# Antibody variants against a Micromonospora acyl carrier protein

Target, acyl carrier protein from Micromonospora: MSATTWPAPFEAILRRYLAAVSTDEDVPAEPLVDLGLDSLRATALLTELEKEFGVDFGDEVLDPALFSSAGHMWTVVQGLMGDSSSRAPQ

Starting Fv, with heavy (HC) and light (LC) chains each numbered sequentially: VH: QVQLVQSGAEVKKPGSSVKVSCKASGYSSRRVELSWVRQAPGQGLEYLGYIFELIGFINYNDKFKGRVTITADKSTSTAYMELSSLRSEDTAVYYCAREDFSITEPSKQVWGQGTMVTVSS VL: DVVMTQSPLSLPVTLGQPASISCRSSQSLLDVNGNNLLYWFQQRPGQSPRRLIYKASNLDSGVPDRFSGSGSGTDFTLKISRVEAEDVGVYYCMQHQQHPLTFGQGTKLEIK

Predicted starting complex, target first:
């Protein structure tokens, strides 16, 4: 179940790449690499988020802190959406 | 046209450490993985770990727990692999390899020339 | 760890004839997007490894089209339609589905 801090589409995408998180538990607040994320899956995750939310992860936001928790990642995505006004109506 | 050039062969005693360098020429993209793989004489390939260079993500093969350290210096485009507490079974050729995951397939992959590390008493 | 098993380990082939190498994994290599995270490498004598095939069936840039890959899940095959002298070397499969990344034992291809 998504927390009140991020929308369901973000959580659905995120969970596809976090092999250590079971479907019955909330996404832990731990670093994503500790939840099963690797470089290949991190790349796929970022690409899917860019497509879903209409954002671009430029080099200035691409640092270890981006992957430090799901909440922090959502904060970055949300900030990028505000910059570009790119949130698509669905 | 990326090339990876590794440091030269080393002869080491058991219990010591070795640090192998891997220098890249060419432009680095934001979604590049640099991996370290070794090959003992007459044997197959064995993965040591990787670094996702742009953001410093590092993952190690648990088999080498605590003995392998992977680092990178963006200013010189050079990555390093250090293996500590060397044993005779660590005698191998050590390779670095670079994969660019930010380009749609087919991706580019490049290997260094290998560094022979010999551990003997 | 995912165990990768190749067969045969030694493959003598007559020049111009086909060759086939099998690779089996202890776990499925399918990811959530339907890709098989299986890769084939060639190591010629005295050289570094070179990737031939990515995601089970896709030919890497600059690799001759006599090479092909097939398979899904746990069972994969590398084929060379017409073996040439330059194809001598050791061939490895590798999986990227689960860390640590693991290789098969290698298949030594020789011209008989």
């Amino acid at each position: 179940m998504s927390a009140t801090t991020w929308p369901a589409p973000f959580e659905a995408i995120l969970r596809r790449y976090l092999a250590a998180v079971s479907t019955d538990e909330d996404v832990p607040a731990e670093p994503l690499v500790d939840l099963g994320l690797d470089s290949l899956r991190a790349t796929a995750l970022l690409t899917e988020l860019e497509k879903e939310f209409g954002v671009d992860f430029g080099d200035e936001v691409l640092d270890p802190a981006l992957f430090s928790s799901a909440g922090h990642m959502w904060t970055v995505v949300q900030g990028l959406m505000g910059d570009s006004s790119s949130r698509a109506p669905q | 046209q990326v090339q990876l050039v590794q440091s030269g062969a080393e002869v080491k005693k058991p219990g010591s450490s070795v640090k192998v360098s891997c220098k890249a020429s060419g432009y680095s993209s934001r979604r590049v993985e640099l991996s370290w793989v070794r090959q003992a004489p007459g044997q197959g390939l064995e993965y040591l770990g990787y670094i996702f260079e742009l953001i410093g993500f590092i993952n190690y093969n648990d088999k080498f727990k605590g003995r392998v350290t992977i680092t990178a210096d963006k200013s010189t485009s050079t990555a390093y692999m250090e293996l500590s507490s060397l044993r005779s079974e660590d005698t191998a050729v050590y390779y670095c390899a670079r994969e660019d995951f930010s380009i749609t397939e087919p991706s580019k992959q490049v290997w260094g020339q290998g560094t022979m590390v010999t551990v003997s008493s | 760890d995912v165990v990768m098993t190749q067969s045969p380990l030694s493959l003598p082939v007559t020049l111009g004839q086909p060759a086939s190498i099998s690779c089996r994994s202890s776990q499925s290599l399918l990811d959530v997007n339907g890709n098989n995270l299986l890769y084939w490498f060639q190591q010629r004598p005295g050289q570094s490894p070179r990737r031939l095939i990515y995601k089970a069936s896709n030919l890497d840039s600059g690799v001759p089209d006599r090479f092909s890959g097939s398979g899904s899940g746990t069972d994969f095959t590398l084929k060379i339609s017409r073996v040439e002298a330059e194809d001598v070397g050791v061939y490895y499969c590798m999986q990227h589905q689960q860390h640590p990344l693991t290789f098969g034992q290698g298949t030594k291809l020789e011209i008989k």

All structures and binding effects here were predicted, and none was measured.

## Loops around target Asp38 to Thr43

Round 1 tried HC F101Q, which left the score about level, so the start remained the working design. In CDR-H3, Phe101 had rested against target Leu40 and Thr43, which glutamine only grazed. HC Ile103 picked up contact with target Glu50, possibly offsetting the lost ring.

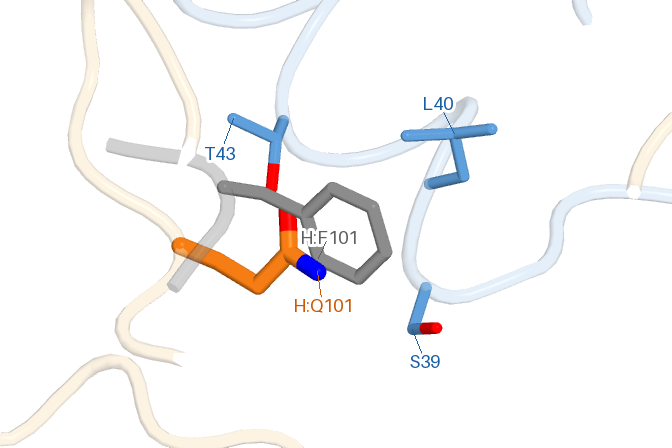
HC F101Q beside target Ser39, Leu40 and Thr43, with the old side chain gray, the new one orange and target residues blue. Each close-up shows one of several predicted models, with close polar atoms joined by dashes; some don't hold up in repeat predictions, and the text doesn't count them.

Round 2, HC E33L+L54P+F57Y, was inferior by the score and was dropped. HC Glu33 had hydrogen-bonded to target Ser39, while HC Leu54 and Phe57 covered a hydrophobic patch of target Leu62, Val33 and Phe67. The variant could not be placed reliably, leaving the cause unresolved.

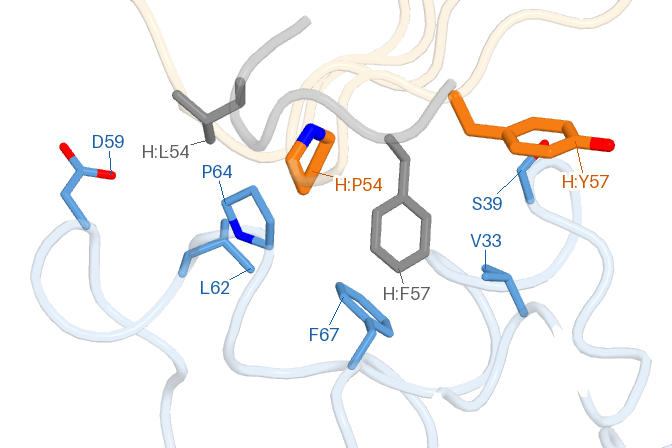
HC F57Y and L54P near target Val33, Leu62 and Phe67.

In round 3, LC Q97E made no appreciable difference to predicted affinity and was not kept. This CDR-L3 residue retained its backbone hydrogen bond to target Arg41, and its side-chain hydrogen bond became a salt bridge. The cost of desolvating the new charge may have cancelled the attraction.

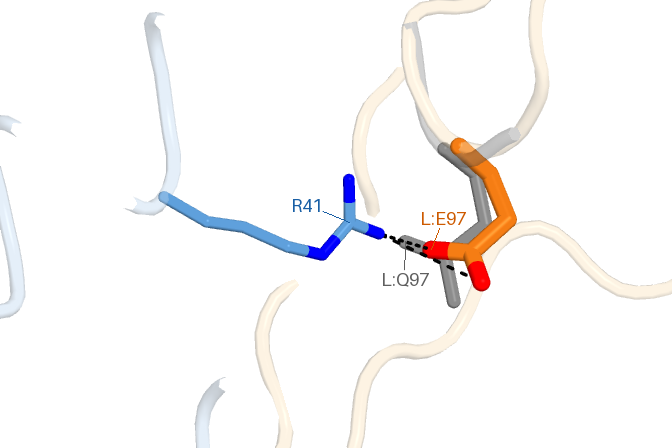
LC Q97E beside target Arg41.

Round 4 combined HC Y50D+F52P+I55V and was expected to reduce affinity. In CDR-H2, Tyr50 and Phe52 had lain against target Ser39, the tyrosine bonding to its backbone, and HC Ile55 had met target Phe67. No dependable pose emerged, though removing two rings and introducing proline could have disturbed the loop.

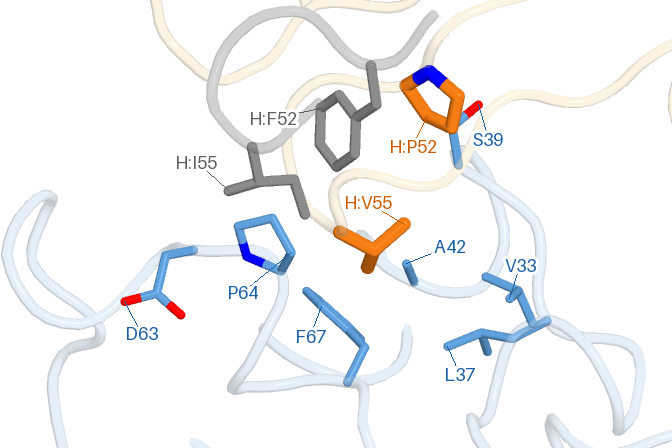
HC I55V and F52P laid onto the earlier pose, near target Ser39, Ala42 and Phe67.

LC H99K, in round 5, was inferior by the score. His99 in CDR-L3 had touched and hydrogen-bonded to target Asp38. Lysine might seem a natural partner for that acid, but its binding geometry was too uncertain to explain the decline.

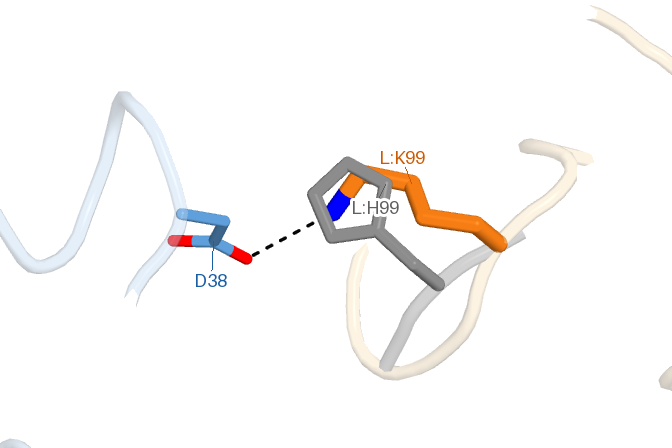
LC H99K beside target Asp38.

Round 6 tested LC H99N, which scored about the same and was not adopted. Asparagine made no persistent target contact, and HC Glu33 lost its bond to target Ser39. Meanwhile, HC Phe52 reached target Ala42 and LC Asn33 bonded to target Glu48. The histidine's bond therefore appeared dispensable.

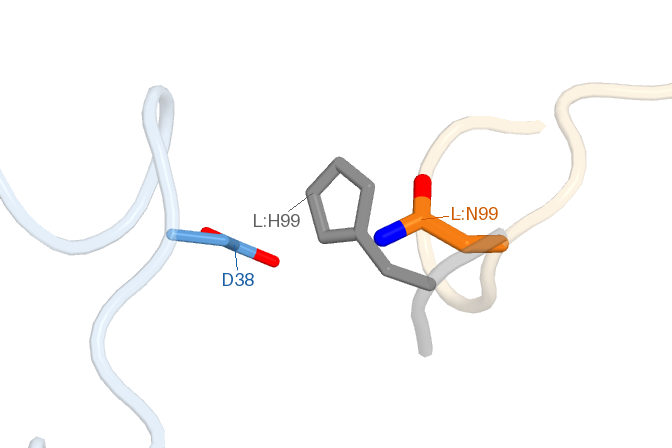
LC H99N beside target Asp38.

In round 7, HC R31S with LC N33L+L37W was expected to reduce affinity. HC Arg31 had formed a salt bridge with target Glu50, LC Asn33 had bonded to target Tyr17, and LC Leu37 had touched target Leu40. Without a trustworthy pose, lost polar bonds could not be distinguished from crowding by tryptophan.

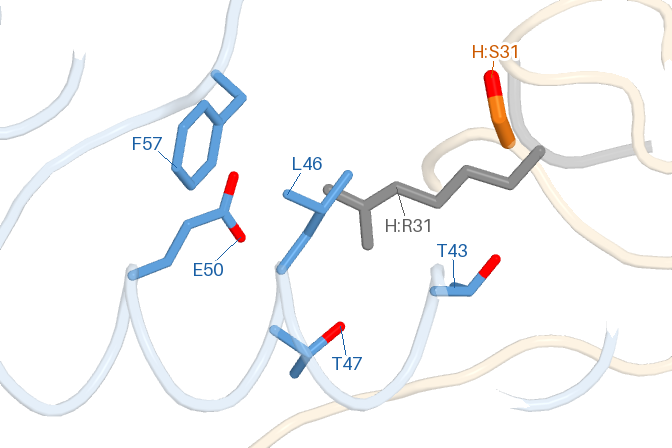
HC R31S near target Leu46, Thr47 and Glu50.

Round 8, HC Y50H+F52L with LC H96Q, roughly tied with the working design, which stayed. HC His50 still hydrogen-bonded to target Ser39, but HC Leu52 only skimmed the surface. LC Gln96 exchanged packing against target Leu40 for a backbone bond to target Arg41. Target Leu40 also lost HC Phe101 and LC Leu37 but gained HC His50 and LC Leu101, suggesting that it could be covered in several ways.

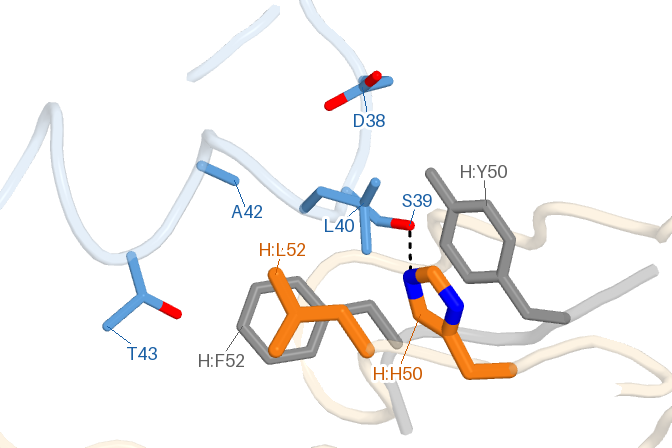
HC Y50H and F52L near target Ser39, Leu40, Ala42 and Thr43.

## The flanks at target Asp59 and Arg16

Round 9 introduced HC R30K+L54R+I103N, which was expected to enhance affinity and became the working design. HC Arg30 had only brushed target Asp59 and Leu62, and HC Leu54 had rested on the latter. Now HC Lys30 and Arg54 both formed salt bridges with target Asp59, the arginine retaining contact with target Leu62. HC Asn103 met target Glu50, where isoleucine had lacked a stable partner. Charge pairing plausibly helped, although the three substitutions came together.

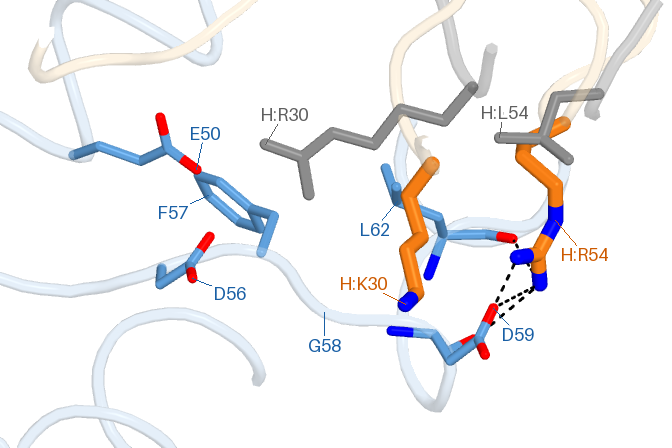
HC R30K and L54R near target Asp56, Asp59 and Leu62.

Round 10 added LC V32Q, which was superior by the score and was carried forward. Valine in CDR-L1 had touched only target Arg16. The longer, polar glutamine also lay against target Tyr17 and hydrogen-bonded to target Arg41, apparently a better match for this polar edge. Across the interface, HC Tyr27 and Ser29 gained bonds to target Asp59.

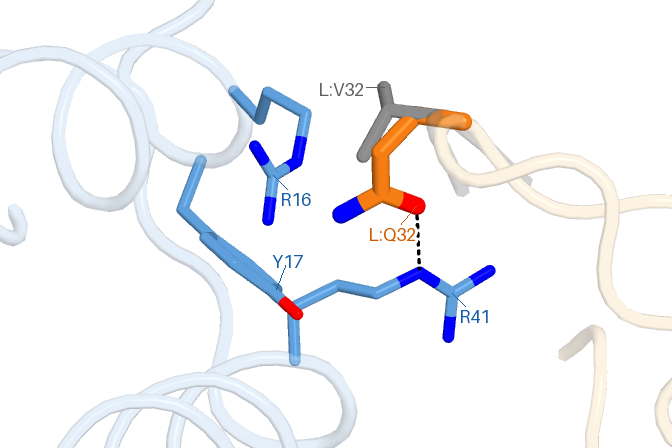
LC V32Q among target Arg16, Tyr17 and Arg41.

In round 11, HC F52S+I55V with LC L101G was far inferior by the score. HC Phe52 had by now settled against target Leu46 and Leu62, and HC Ile55 against target Leu62, Asp63 and Phe67, while LC Leu101 grazed target Leu40. All three side chains shrank, probably sacrificing hydrophobic contact, but no reliable pose was available to confirm this.

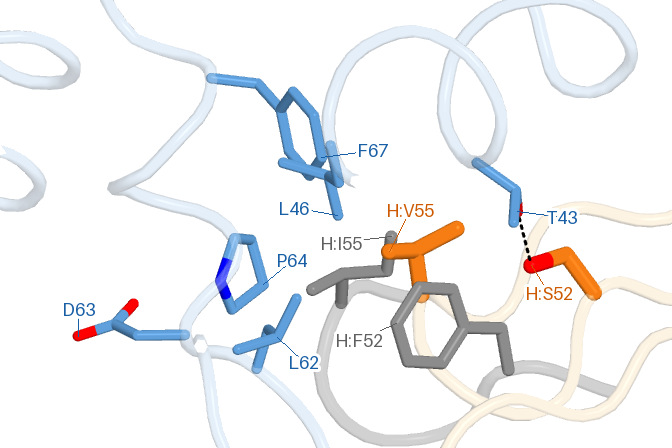
HC I55V and F52S near target Leu46, Leu62, Asp63 and Phe67.

Round 12, HC R31L+N103L with LC Q32V, was expected to reduce affinity sharply. HC Leu31 kept contact with target Leu46 and Leu62 but lost arginine's salt bridge to target Glu50 and bonds to target Thr47 and Phe57. HC Leu103 gave up asparagine's bonds to target Val55 and Asp56, and LC Val32 scarcely reached target Arg16. Stripping polar partners from both flanks was the likely cost.

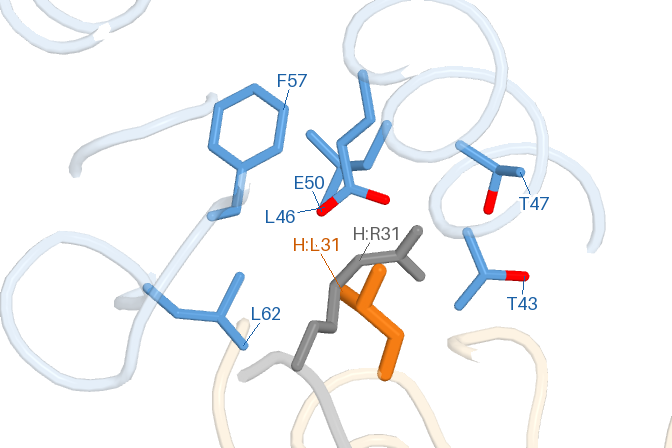
HC R31L near target Leu46, Thr47, Glu50 and Phe57.

## CDR-H2 and target Leu62 to Phe67

Round 13 tested HC R54L alone, and the reversion was inferior by the score. Leucine packed against target Leu62 and Phe67 but could not keep the salt bridge to target Asp59. The binder shifted, and HC Tyr27 and Ser29 also let go of that aspartate, suggesting that arginine had supported the previous arrangement.

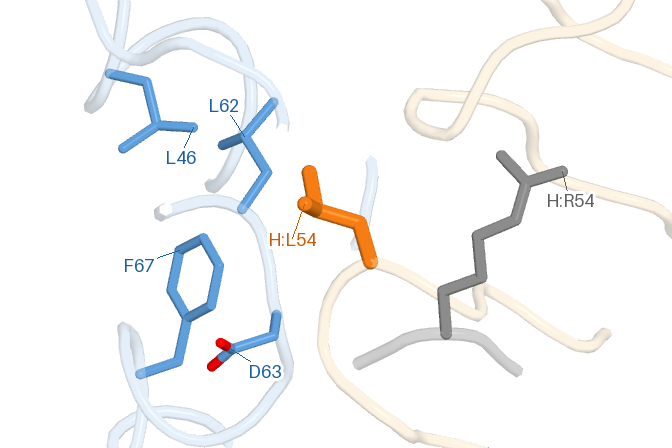
HC R54L near target Leu62 and Phe67, with the old binder laid onto the new pose.

Round 14 combined HC E53P+R54L with LC L37I, a set expected to enhance affinity, and it became the working design. The pose moved, with HC Leu54 trading the salt bridge for a seat on target Leu62, Asp63 and Phe67. HC Lys30 bonded to the backbone of target Asp59 and Leu62. HC Pro53, replacing a glutamate with no stable contact, just reached target Pro64, and the faint contact at LC position 37 moved from target Arg41 to Leu40. Since HC R54L alone had scored lower, one or both companions evidently mattered. Proline may have shaped the loop, but the contacts did not establish that.

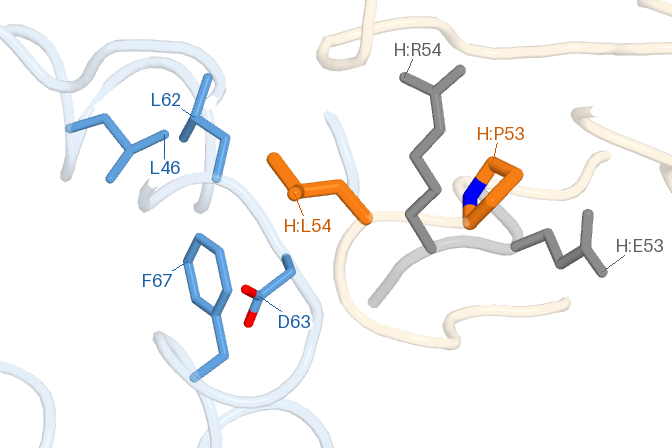
HC R54L and E53P near target Leu62, Asp63 and Phe67, with the old binder laid onto the new pose.

## The target helix from Ser39 to Glu50

In round 15, HC F101G with LC Y39V+H96V was expected to reduce affinity greatly. HC Phe101 and LC His96 had pressed against target Leu40, with LC Tyr39 at its fringe. Their replacements made glancing contact at most, and the binder shifted. Changes at HC 101 and LC 96 had been tolerated earlier, so losing three rings together, or glycine's flexibility, may have been responsible.

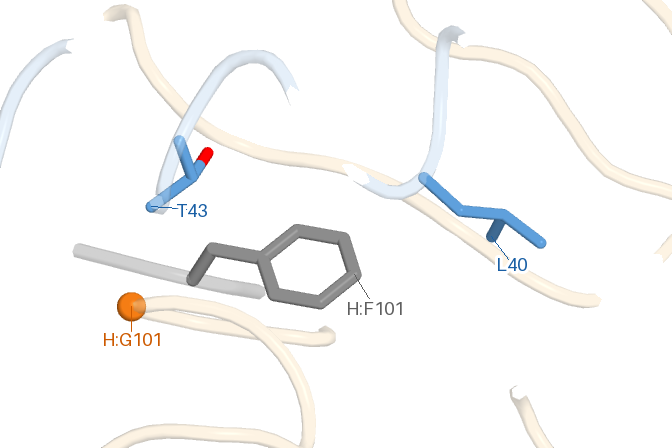
HC F101G beside target Leu40 and Thr43.

HC R31W, in round 16, was far inferior by the score. Tryptophan kept contact with target Leu46 and Leu62 and added target Phe67, but lost the salt bridge to target Glu50 and the bond to the backbone of target Phe57. Extra hydrophobic surface apparently could not replace arginine's charged tip in CDR-H1.

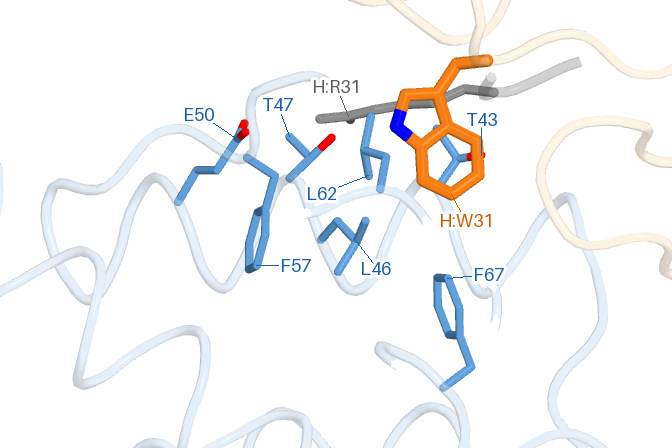
HC R31W near target Leu46, Glu50, Phe57, Leu62 and Phe67.

Round 17 tried HC Y50V, which was expected to reduce affinity. Tyrosine had leaned on target Ser39 and bonded to both its backbone and side chain, whereas valine made no lasting contact. Together with the histidine tolerated in round 8, this suggested a need for reach and hydrogen bonding.

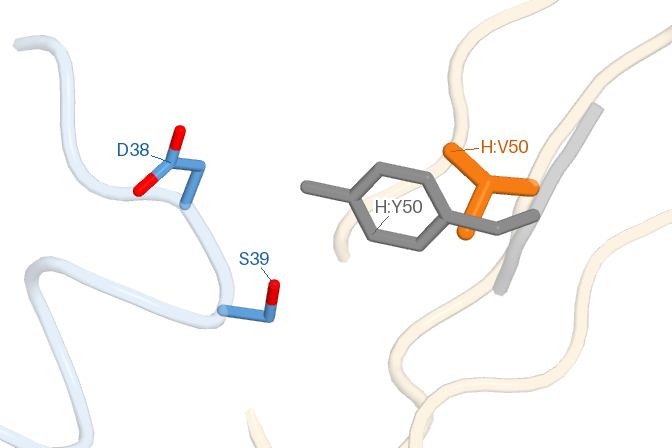
HC Y50V beside target Asp38 and Ser39.

Round 18, HC E33L+F52S+F101N, came out greatly inferior by the score. Target Ser39 lost its hydrogen bond from HC Glu33 and most of the packing from HC Phe52. HC Asn101 held target Thr43 but not Leu40. Thinning these neighbouring contacts together probably caused the decline.

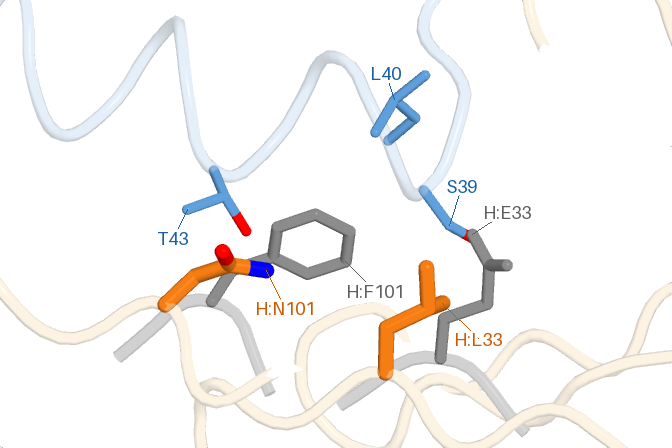
HC F101N and E33L near target Ser39, Leu40 and Thr43.

## The whole interface

The best design came from round 14 and was far superior to the start by the score, with a confidently predicted interface. It carried HC R30K+E53P+I103N and LC V32Q+L37I, with HC position 54 back at leucine.

Final sequence: VH: QVQLVQSGAEVKKPGSSVKVSCKASGYSSKRVELSWVRQAPGQGLEYLGYIFPLIGFINYNDKFKGRVTITADKSTSTAYMELSSLRSEDTAVYYCAREDFSNTEPSKQVWGQGTMVTVSS VL: DVVMTQSPLSLPVTLGQPASISCRSSQSLLDQNGNNILYWFQQRPGQSPRRLIYKASNLDSGVPDRFSGSGSGTDFTLKISRVEAEDVGVYYCMQHQQHPLTFGQGTKLEIK

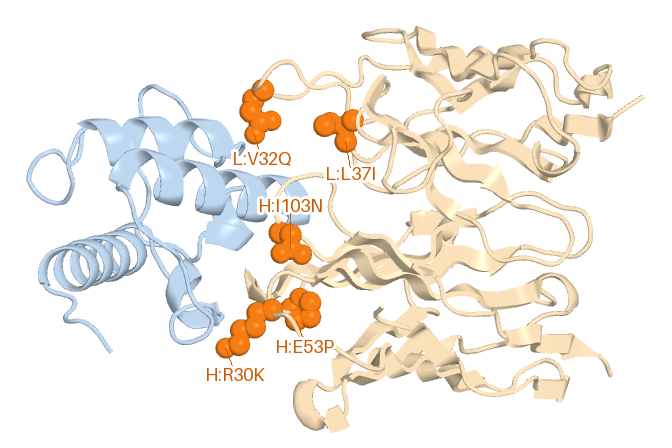
The final complex, with the target pale blue, the binder pale orange and side chains that differ from the start as orange spheres.

The predictions favored a binder that covered target Ser39 and Leu40 and placed polar anchors on either side. The clearest single-position preferences were arginine at HC 31 for target Glu50, a hydrogen-bonding ring at HC 50 for target Ser39, and glutamine over valine at LC 32 for target Arg16 and Tyr17. HC Lys30 supplied further hydrogen bonds to the target backbone.

HC Glu33 and Phe52 completed the cover of target Ser39, and the rings of HC Phe101 and LC His96 met target Leu40. Hydrophobic HC Leu54, Ile55 and Phe57 occupied the patch of target Val33, Leu62 and Phe67. Support for these came mostly from combined substitutions. HC 54 depended on context, with arginine preferred while it paired with target Asp59 and leucine serving alongside HC Pro53 and LC Ile37.

The predictions disfavored hydrophobic replacements for HC Arg31, valine at HC 50, lysine at LC 99, and shrinking several packing side chains to much smaller ones at once. An added salt bridge at LC 97 brought no predicted benefit, so opposite charges alone were not enough.